# Side-chain recognition between a helical minibinder and an acyltransferase

Target, an acyltransferase from an Actinomycetes bacterium (possibly a single domain): MWKPTTIFNEQYIHIGENTLIGPDISLSAGMVPGQECITNPVVTIGDRCLIGRGSGIVGHFSIEIGDDVWTGHNVYITDQNHGYEDVSLPISKQSQPERAVKIGSGSWLGYGSVVLPGVTIGEHCVIGANSVVTRDVPSYSVAVGVPARVIKRYINGSWVEVD

Starting binder, 64 residues: SALEEKIARAEEQLGLSPDEDGDGDYDEEARAMARQVARMYGVDPDDPRLLRRMMRVVKRIFFN

Predicted complex (target, then binder):
Amino acid sequence: MWKPTTIFNEQYIHIGENTLIGPDISLSAGMVPGQECITNPVVTIGDRCLIGRGSGIVGHFSIEIGDDVWTGHNVYITDQNHGYEDVSLPISKQSQPERAVKIGSGSWLGYGSVVLPGVTIGEHCVIGANSVVTRDVPSYSVAVGVPARVIKRYINGSWVEVD
Amino acid sequence: SALEEKIARAEEQLGLSPDEDGDGDYDEEARAMARQVARMYGVDPDDPRLLRRMMRVVKRIFFN
């Protein structure tokens, strides 16, 4: 790593061979340093990945990133969010259940994209820059936007537009 | 090759032209990383055309 980053609870984080992680990254398991996590690993990053500068991979339950995943800068992947439905509490004191995130091998995550809890992105997908992925993306798809929508799929040897 | 396809995809998604020259910043770091990526995919780390393209991608992903 070239610059100071936030990494904690490394015993719950697996990083595969030949994966390059850029500077200014947040890579964590659990809420605080020293926490015993229920799952192990909490975060898995496969082999030959490129994780761009300024990105966050913040796991509380299960984030699985396959092999050969390349990202732009400042992507954010999380399996937890705060709750909001109880108006008697600040949002910072509310939680939702963690929901596993999976990103299939060979996929590209465009810079500034966000992957939210419970999302499965298939193999060989392209997530456009600044997209927010709120739902599953099937393998061999291009998804863009806020919220991200599939706009292309690989069918019979070619990428075809869908809509 | 697999690496060339990944580089081309990255260039497309990052808005990079294959003919564009870099500004020189981070050349030393980017070259080291580009060579490492080439080795990861079993490609000649000293191929000058591929190295130049990969250096630009690496700079965008990691330094810019």
């Amino acid at each position: 790593m070239w610059k100071p980053t936030t990494i904690f609870n490394e015993q719950y984080i697996h990083i595969g061979e030949n994966t390059l992680i850029g500077p200014d990254i947040s890579l964590s398991a659990g809420m605080v340093p020293g926490q015993e996590c229920i799952t192990n690993p909490v975060v898995t990053i496969g082999d030959r990945c490129l994780i761009g500068r300024g990105s966050g991979i913040v796991g509380h339950f299960s984030i699985e990133i396959g092999d050969d995943v390349w990202t732009g800068h400042n992507v954010y992947i999380t399996d937890q969010n705060h709750g909001y439905e109880d108006v008697s509490l600040p949002i910072s004191k509310q939680s939702q259940p963690e929901r596993a995130v999976k990103i299939g091998s060979g996929s590209w995550l465009g810079y500034g994209s966000v992957v939210l809890p419970g999302v499965t992105i298939g193999e060989h997908c392209v997530i456009g820059a600044n997209s927010v992925v709120t739902r599953d993306v099937p393998s061999y798809s291009v998804a863009v936007g806020v919220p991200a929508r599939v706009i292309k799929r690989y069918i019979n040897g070619s990428w075809v537009e869908v809509d | 090759s697999a690496l060339e396809e990944k580089i081309a995809r990255a260039e497309e998604q990052l808005g990079l032209s294959p003919d564009e020259d870099g500004d020189g910043d981070y050349d030393e770091e980017a070259r080291a990383m580009a060579r490492q990526v080439a080795r990861m995919y079993g490609v000649d780390p000293d191929d000058p055309r591929l190295l130049r393209r990969m250096m630009r991608v690496v700079k965008r992903i990691f330094f810019n």

The site lay mostly on target loops. In the starting model, the binder's three helices gathered around the target's Trp70, while helices 1 and 3 also met Trp108. Helix 2 reached the target's Asn18, Arg48 and Asp68, and the end of helix 3 lay against its Leu20, Leu50 and Arg53.

All structures and binding outcomes here were computed by structure prediction, not measured. Each mutant was made from, and compared with, the best design so far, called the template. Substitutions always refer to the binder.

## 1. Leu14→Asn

Leu14, in helix 1, packed against the target's Trp108. The asparagine mutant ranked far worse, and no reliable complex was predicted. Asparagine is close to leucine in size but polar, so the loss suggested that this indole ring needed a hydrophobic partner.

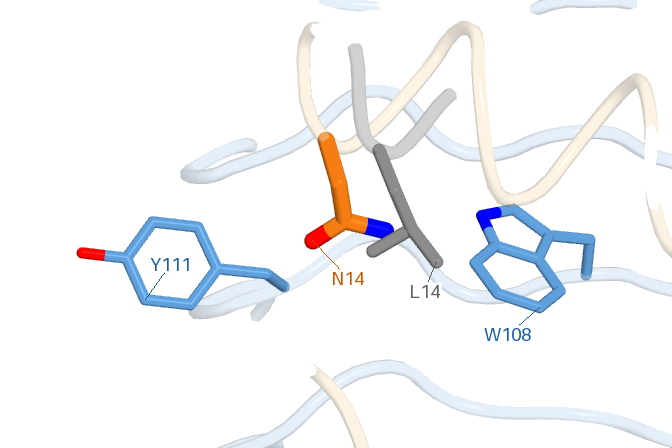
Leu14→Asn beside target Trp108 and Tyr111, with the old side chain gray, the new one orange and target residues blue. Throughout, dashed lines are the polar contacts of just the one model drawn; only those that persist from model to model count as bonds in the text.

## 2. Gln13→Ala, Met33→Leu and Val57→Ile

Gln13 of helix 1 rested on the target's Trp108 and Val126. Met33 of helix 2 grazed target Leu20, and Val57 of helix 3 grazed target Trp70. The score was essentially unchanged, and the template was retained.

Ala13 kept only the Trp108 contact, while Ile57 remained peripheral. Leu33 and the binder's Phe63 now met target Trp2, and binder Ile61 and Phe62 gained contacts with target Leu50 and Arg53, respectively. These additions brought no net advantage.

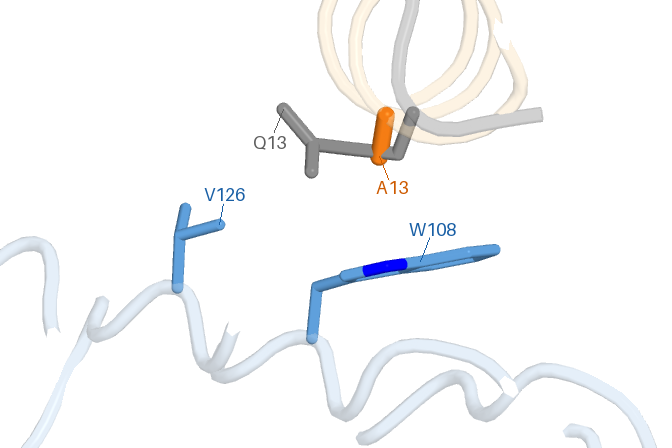
Gln13→Ala with target Trp108 and Val126.

## 3. Leu14→Ile, Met40→Lys and Arg60→Lys

Leu14 lay on the target's Trp108, Met40 of helix 2 on its Asn18 and Arg48, and Arg60 of helix 3 at the edge of its His73. The calculation strongly disfavored this mutant and could not place it with confidence. Lys40 would have brought a positive charge near Arg48, but any of the substitutions might have been responsible.

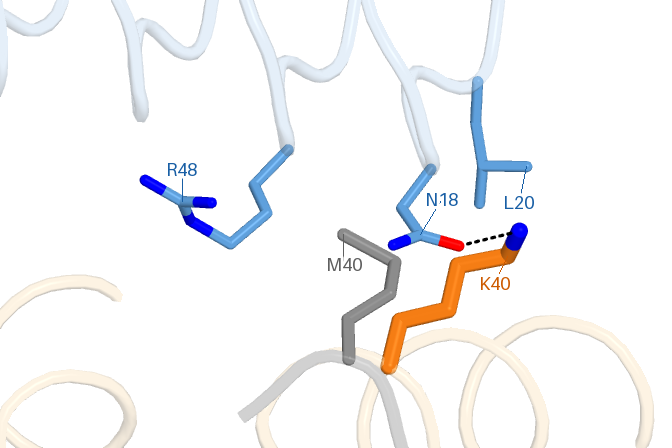
Met40→Lys with target Asn18, Leu20 and Arg48.

## 4. Leu3→Val, Leu14→Met and Gln36→Met

In helix 1, Leu3 packed on the target's Trp70 and Leu14 on its Trp108; Gln36 of helix 2 brushed its Leu20. The mutant was a much poorer predicted binder, with no dependable pose. The shorter Val3 may have uncovered part of Trp70, although the individual effects could not be separated.

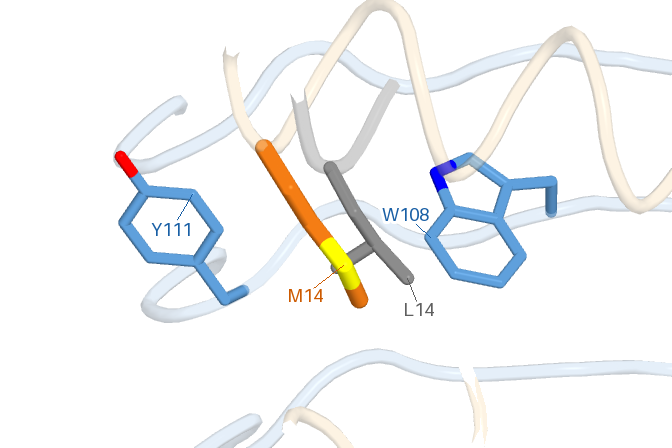
Leu14→Met with target Trp108 and Tyr111.

## 5. Lys6→Ile, Ile7→Ala and Met54→Ile

All three original residues bordered the target's Trp70: Lys6 of helix 1 and Met54 of helix 3 packed against it, and Ile7 touched it lightly. Lys6 also hydrogen-bonded to the backbone of target Asp68. By the score the mutant was greatly inferior, and its placement was uncertain. Isoleucine's side chain could not supply that bond, and the reshaped surface around Trp70 may have added to the cost.

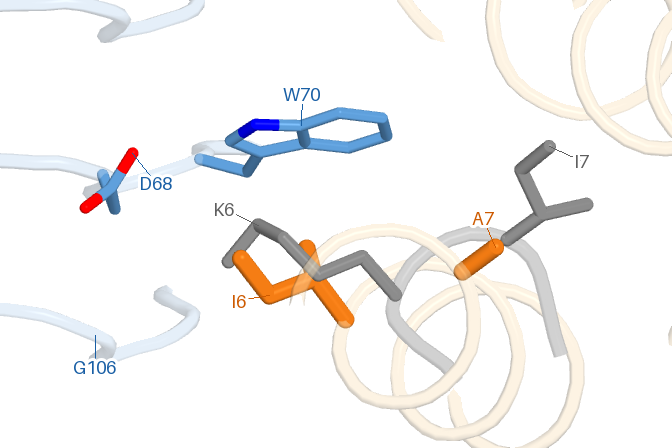
Lys6→Ile and Ile7→Ala with target Asp68, Trp70 and Gly106.

## 6. Ile61→Tyr

Near the end of helix 3, Ile61 packed on the target's Trp108 and formed a main-chain hydrogen bond with its Arg53. Tyrosine ranked far worse, yielding no credible complex. A large, rigid ring was probably hard to accommodate where the two backbones approached so closely.

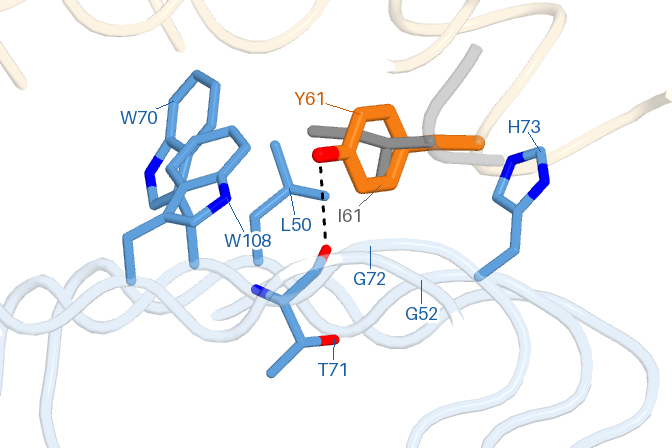
Ile61→Tyr among target Leu50, Gly52, Trp70, His73 and Trp108.

## 7. Lys6→Arg, Val37→Ala and Phe62→Trp

Lys6 bonded to the target's Asp68 backbone and, like Val37 of helix 2, packed on its Trp70. Phe62 of helix 3 covered target Leu20, Ile21, Gly22 and Leu50. The combination was heavily disfavored, and no binding mode was well defined. A gap left by Ala37, crowding by Trp62 and altered bonding by Arg6 were all possible causes.

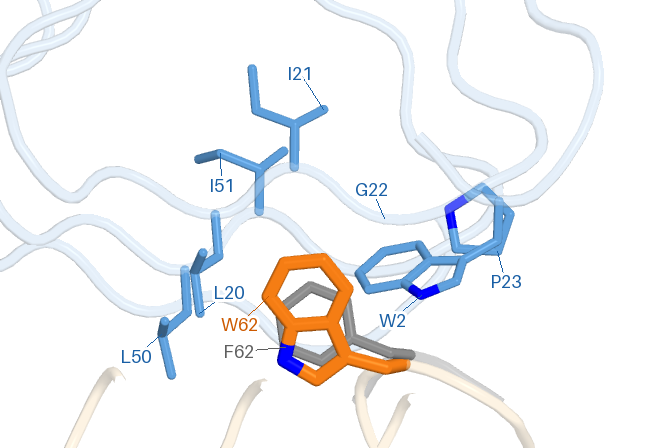
Phe62→Trp, laid onto the template's pose, with target Leu20, Ile21, Gly22 and Leu50.

## 8. Leu14→Ile

Here the leucine against the target's Trp108 was exchanged for its isomer, with no other change. The mutant was far inferior by the score and lacked a trustworthy pose. Hydrophobicity alone was evidently insufficient: isoleucine branches next to the backbone, which may have spoiled its fit against the ring or within the helix. This substitution could by itself have accounted for mutant 3.

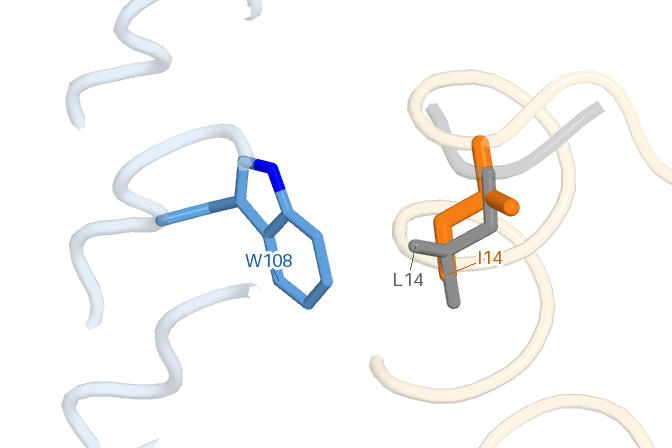
Leu14→Ile with target Trp108.

## 9. Met33→Leu

Met33 of helix 2 made only glancing contact with the target's Leu20. With leucine alone substituted, the mutant ranked better and became the template. Leu33 touched Leu20 just as lightly, so the contacts did not explain the gain. A less flexible side chain may have steadied the binder's own packing.

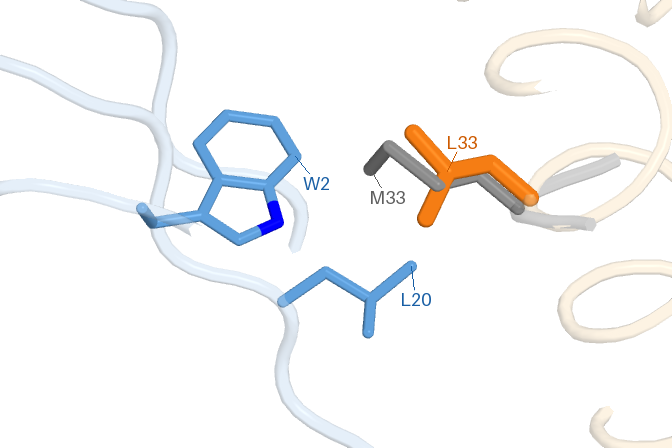
Met33→Leu with target Trp2 and Leu20.

## 10. Arg9→Gln, Leu14→Met and Leu50→Ile

In helix 1, Arg9 lay against the target's Val126 and Leu14 against its Trp108. The binder's own Leu50, in helix 3, had no persistent target contact. The mutant was a better predicted binder, and all three substitutions were carried forward.

Gln9 lightly touched target Gly106, Trp108 and Val126, Met14 maintained the packing on Trp108, and Ile50 remained off the interface. No single substitution could be credited. Methionine, nonpolar and unbranched, was at least compatible with position 14 here, which cast suspicion on its companions in mutant 4.

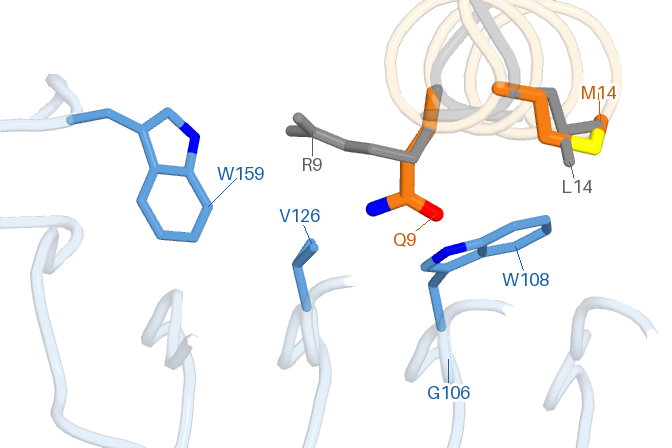
Arg9→Gln and Leu14→Met with target Gly106, Trp108, Val126 and Trp159.

## 11. Gln13→Ala

Gln13 spanned the target's Trp108 and Val126. The calculation favored its shortening to alanine, and this mutant became the template.

Ala13 gave up Val126 but kept Trp108. Elsewhere in helix 1, Lys6 gained hydrogen bonds to the backbone of target Gly106 and Ser107, and Ile7 packed on target Trp70. The small, helix-favoring residue may have let the helix settle closer. Mutant 2 had shown no net gain with Ala13, so the benefit may have depended on the surrounding sequence.

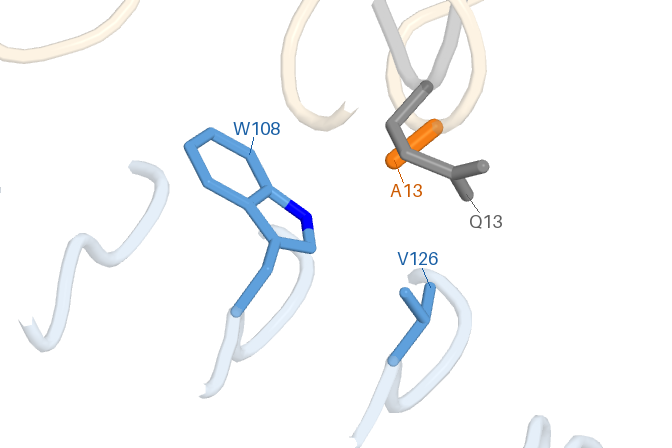
Gln13→Ala with target Trp108 and Val126.

## 12. Val57→Ile

In this template, Val57 of helix 3 packed on the target's Trp70. Isoleucine ranked about level with it and was not adopted. Ile57 preserved the contact, while the binder's Ile7 lost its own with the same ring. The extra carbon seemed to redistribute the packing without improving it.

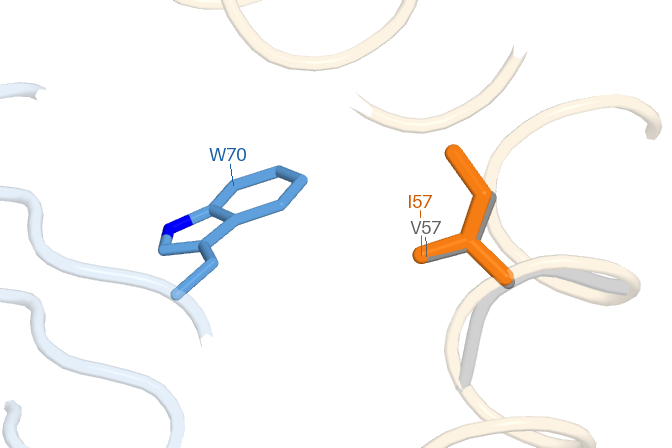
Val57→Ile with target Trp70.

## 13. Lys6→Arg

Lys6 lay along the target's Trp70 and hydrogen-bonded to the backbone at Asp68, Gly106 and Ser107. Although it conserved the charge, arginine made a much poorer predicted binder.

Arg6 kept the Trp70 packing and the Asp68 and Gly106 bonds, and also packed on Gly106, but lost Ser107. The binder's Gln9 and Tyr41 lost their bonds to the backbone of target Gly106 and Arg48, respectively. The broad, flat guanidinium group probably fitted this cluster of carbonyls less well than lysine's compact ammonium group.

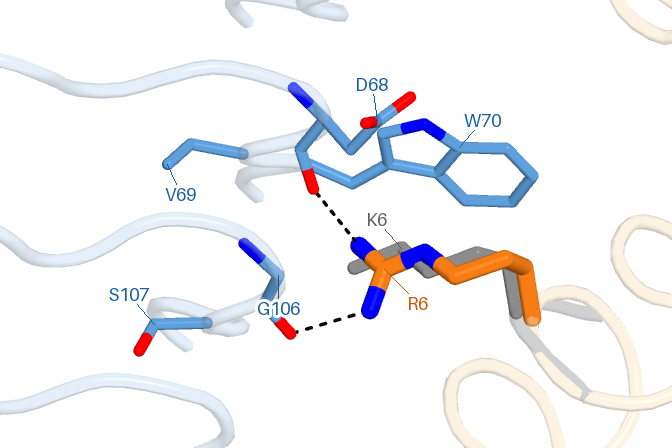
Lys6→Arg with target Asp68, Trp70, Gly106 and Ser107.

## 14. Ala2→Arg, Ala30→Val and Arg56→Asn

These positions, one in each helix, had no lasting contact with the target. The calculation expressed no real preference between mutant and template, so the template stayed.

Arg2 formed a salt bridge with target Asp68 but also approached the like-charged Arg48, and the effects may have cancelled. Val30 and Asn56 remained off the interface. Binder Leu33 gained packing on target Leu20, and the backbone at Arg60 and Ile61 bonded to target His73, while binder Val37 lost its Trp70 contact.

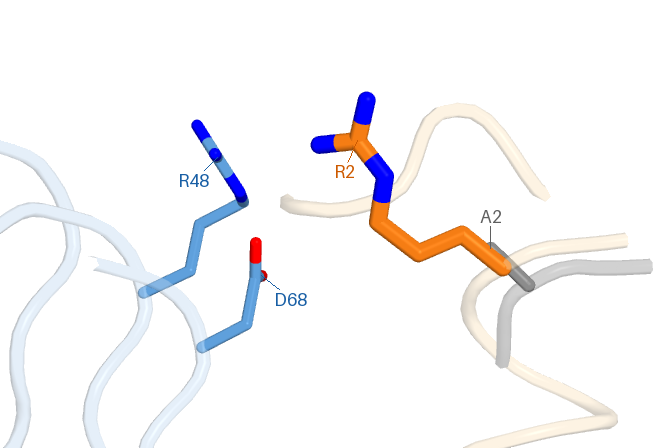
Ala2→Arg with target Arg48 and Asp68.

## 15. Ile61→Met

Ile61 now packed on the target's Leu50 and Trp108, besides making its main-chain bond with Arg53. The methionine mutant was far inferior by the score.

Met61 kept those contacts and also reached target Trp70, but the binder's Ile7 lost its packing on Trp70 and Phe62 its packing on target Leu50. The longer chain apparently displaced its neighbors. Together with the tyrosine result, this suggested a space suited to a compact aliphatic residue.

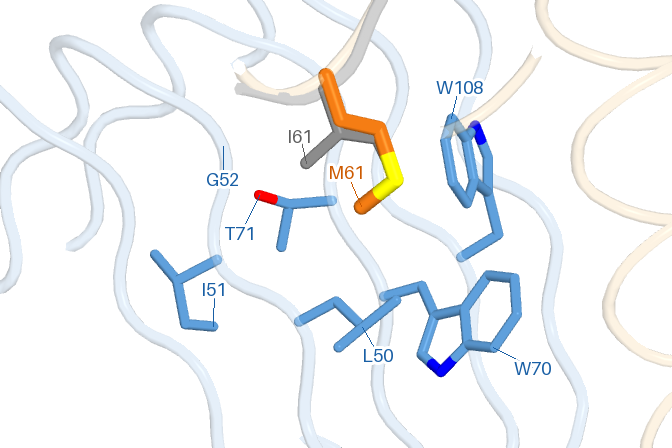
Ile61→Met with target Leu50, Gly52, Trp70 and Trp108.

## 16. Tyr41→Leu

Tyr41 of helix 2 packed against the target's Arg48, Asp68 and Trp70, and hydrogen-bonded to Asp68, Trp70 and the Arg48 backbone. Leucine was strongly disfavored, leaving the complex without a convincing pose. It offered neither a flat ring nor a hydroxyl, and probably left these polar groups poorly partnered.

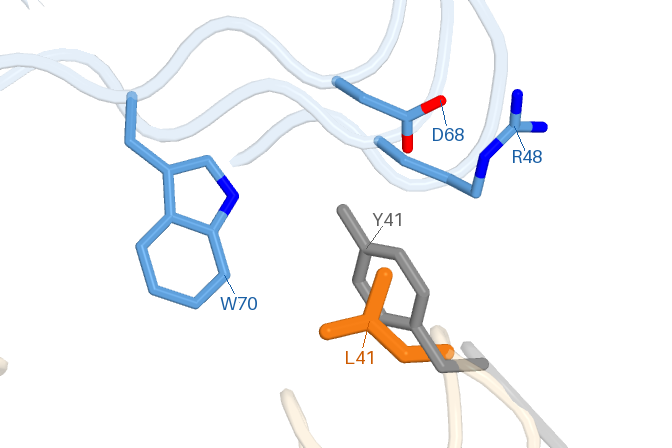
Tyr41→Leu with target Arg48, Asp68 and Trp70.

## 17. Tyr41→Trp

The same tyrosine, with its packing and hydrogen bonds to target Arg48, Asp68 and Trp70, was replaced by a larger aromatic residue. The mutant ranked worse, though less severely than the leucine mutant.

Trp41 still packed on Asp68 and Trp70 but made none of the hydrogen bonds, and both it and binder Met40 lost contact with Arg48. An aromatic ring appeared to preserve part of tyrosine's role, with the rest likely depending on its hydroxyl and smaller size.

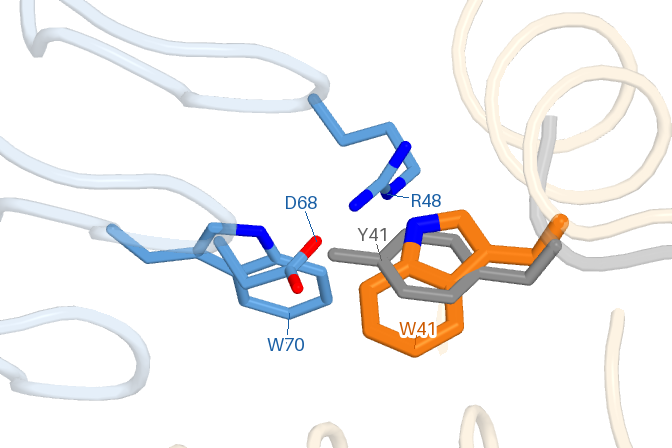
Tyr41→Trp with target Arg48, Asp68 and Trp70.

## 18. Lys6→Glu, Ala10→Arg and Met14→Leu

Along helix 1, Lys6 bonded to the target backbone at Asp68, Gly106 and Ser107, Ala10 sat against target Trp70 and Trp108, and Met14 packed on Trp108. The result was a far poorer predicted binder with no reliable orientation. Leu14 had served in earlier templates, making the other substitutions likelier causes. Glu6 would have faced carbonyl oxygens with a negative charge, and Arg10 may have crowded the tryptophans.

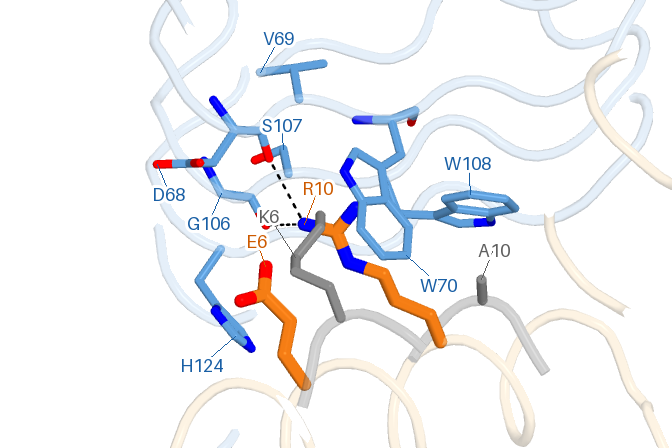
Ala10→Arg and Lys6→Glu with target Asp68, Trp70, Gly106, Ser107 and Trp108.

## 19. Leu33→Ile, Met40→Gln and Ile61→Ala

Leu33 skimmed the target's Trp2 and Leu20, and Met40 packed on its Asn18, Leu20 and Arg48. Ile61 lay against its Leu50 and Trp108, bonding to Arg53 through the main chain. This mutant ranked far below the template, and its pose was unresolved. Ala61 may have left a cavity and Gln40 weakened the nonpolar packing, but neither was tested alone.

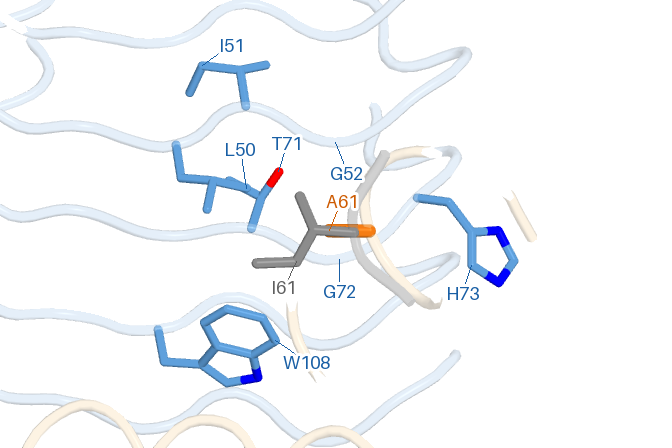
Ile61→Ala with target Leu50, Gly52, His73 and Trp108.

## What the target favored

The best design overall was mutant 11, carrying Arg9→Gln, Gln13→Ala, Leu14→Met, Met33→Leu and Leu50→Ile. It ranked far better than the starting binder, and its interface was predicted with confidence.

Final binder: SALEEKIAQAEEAMGLSPDEDGDGDYDEEARALARQVARMYGVDPDDPRILRRMMRVVKRIFFN

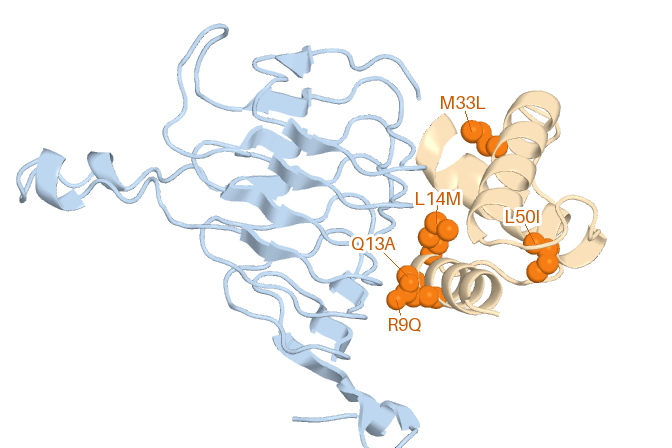
The final complex, with the target pale blue, the binder pale orange and side chains that differ from the start as orange spheres.

The predictions favored a close, largely nonpolar fit around the target's two central tryptophans. Binder Leu3, Ile7, Val37, Met54 and Val57 surrounded Trp70, and Ala10 touched both rings. Target Trp108 was best served by a small residue at binder position 13, leucine or methionine at 14, and isoleucine at 61. Binder Met40 and Phe62 covered the patch around target Leu20, although neither was varied alone, and leucine was preferred to methionine at nearby position 33.

The favored polar partners were specific: lysine at 6 for the target's backbone carbonyls, and tyrosine at 41 for its Arg48, Asp68 and Trp70. The calculations argued against polar or β-branched residues at 14, longer or bulkier ones at 61, and even the seemingly conservative exchanges Lys6→Arg and Tyr41→Trp.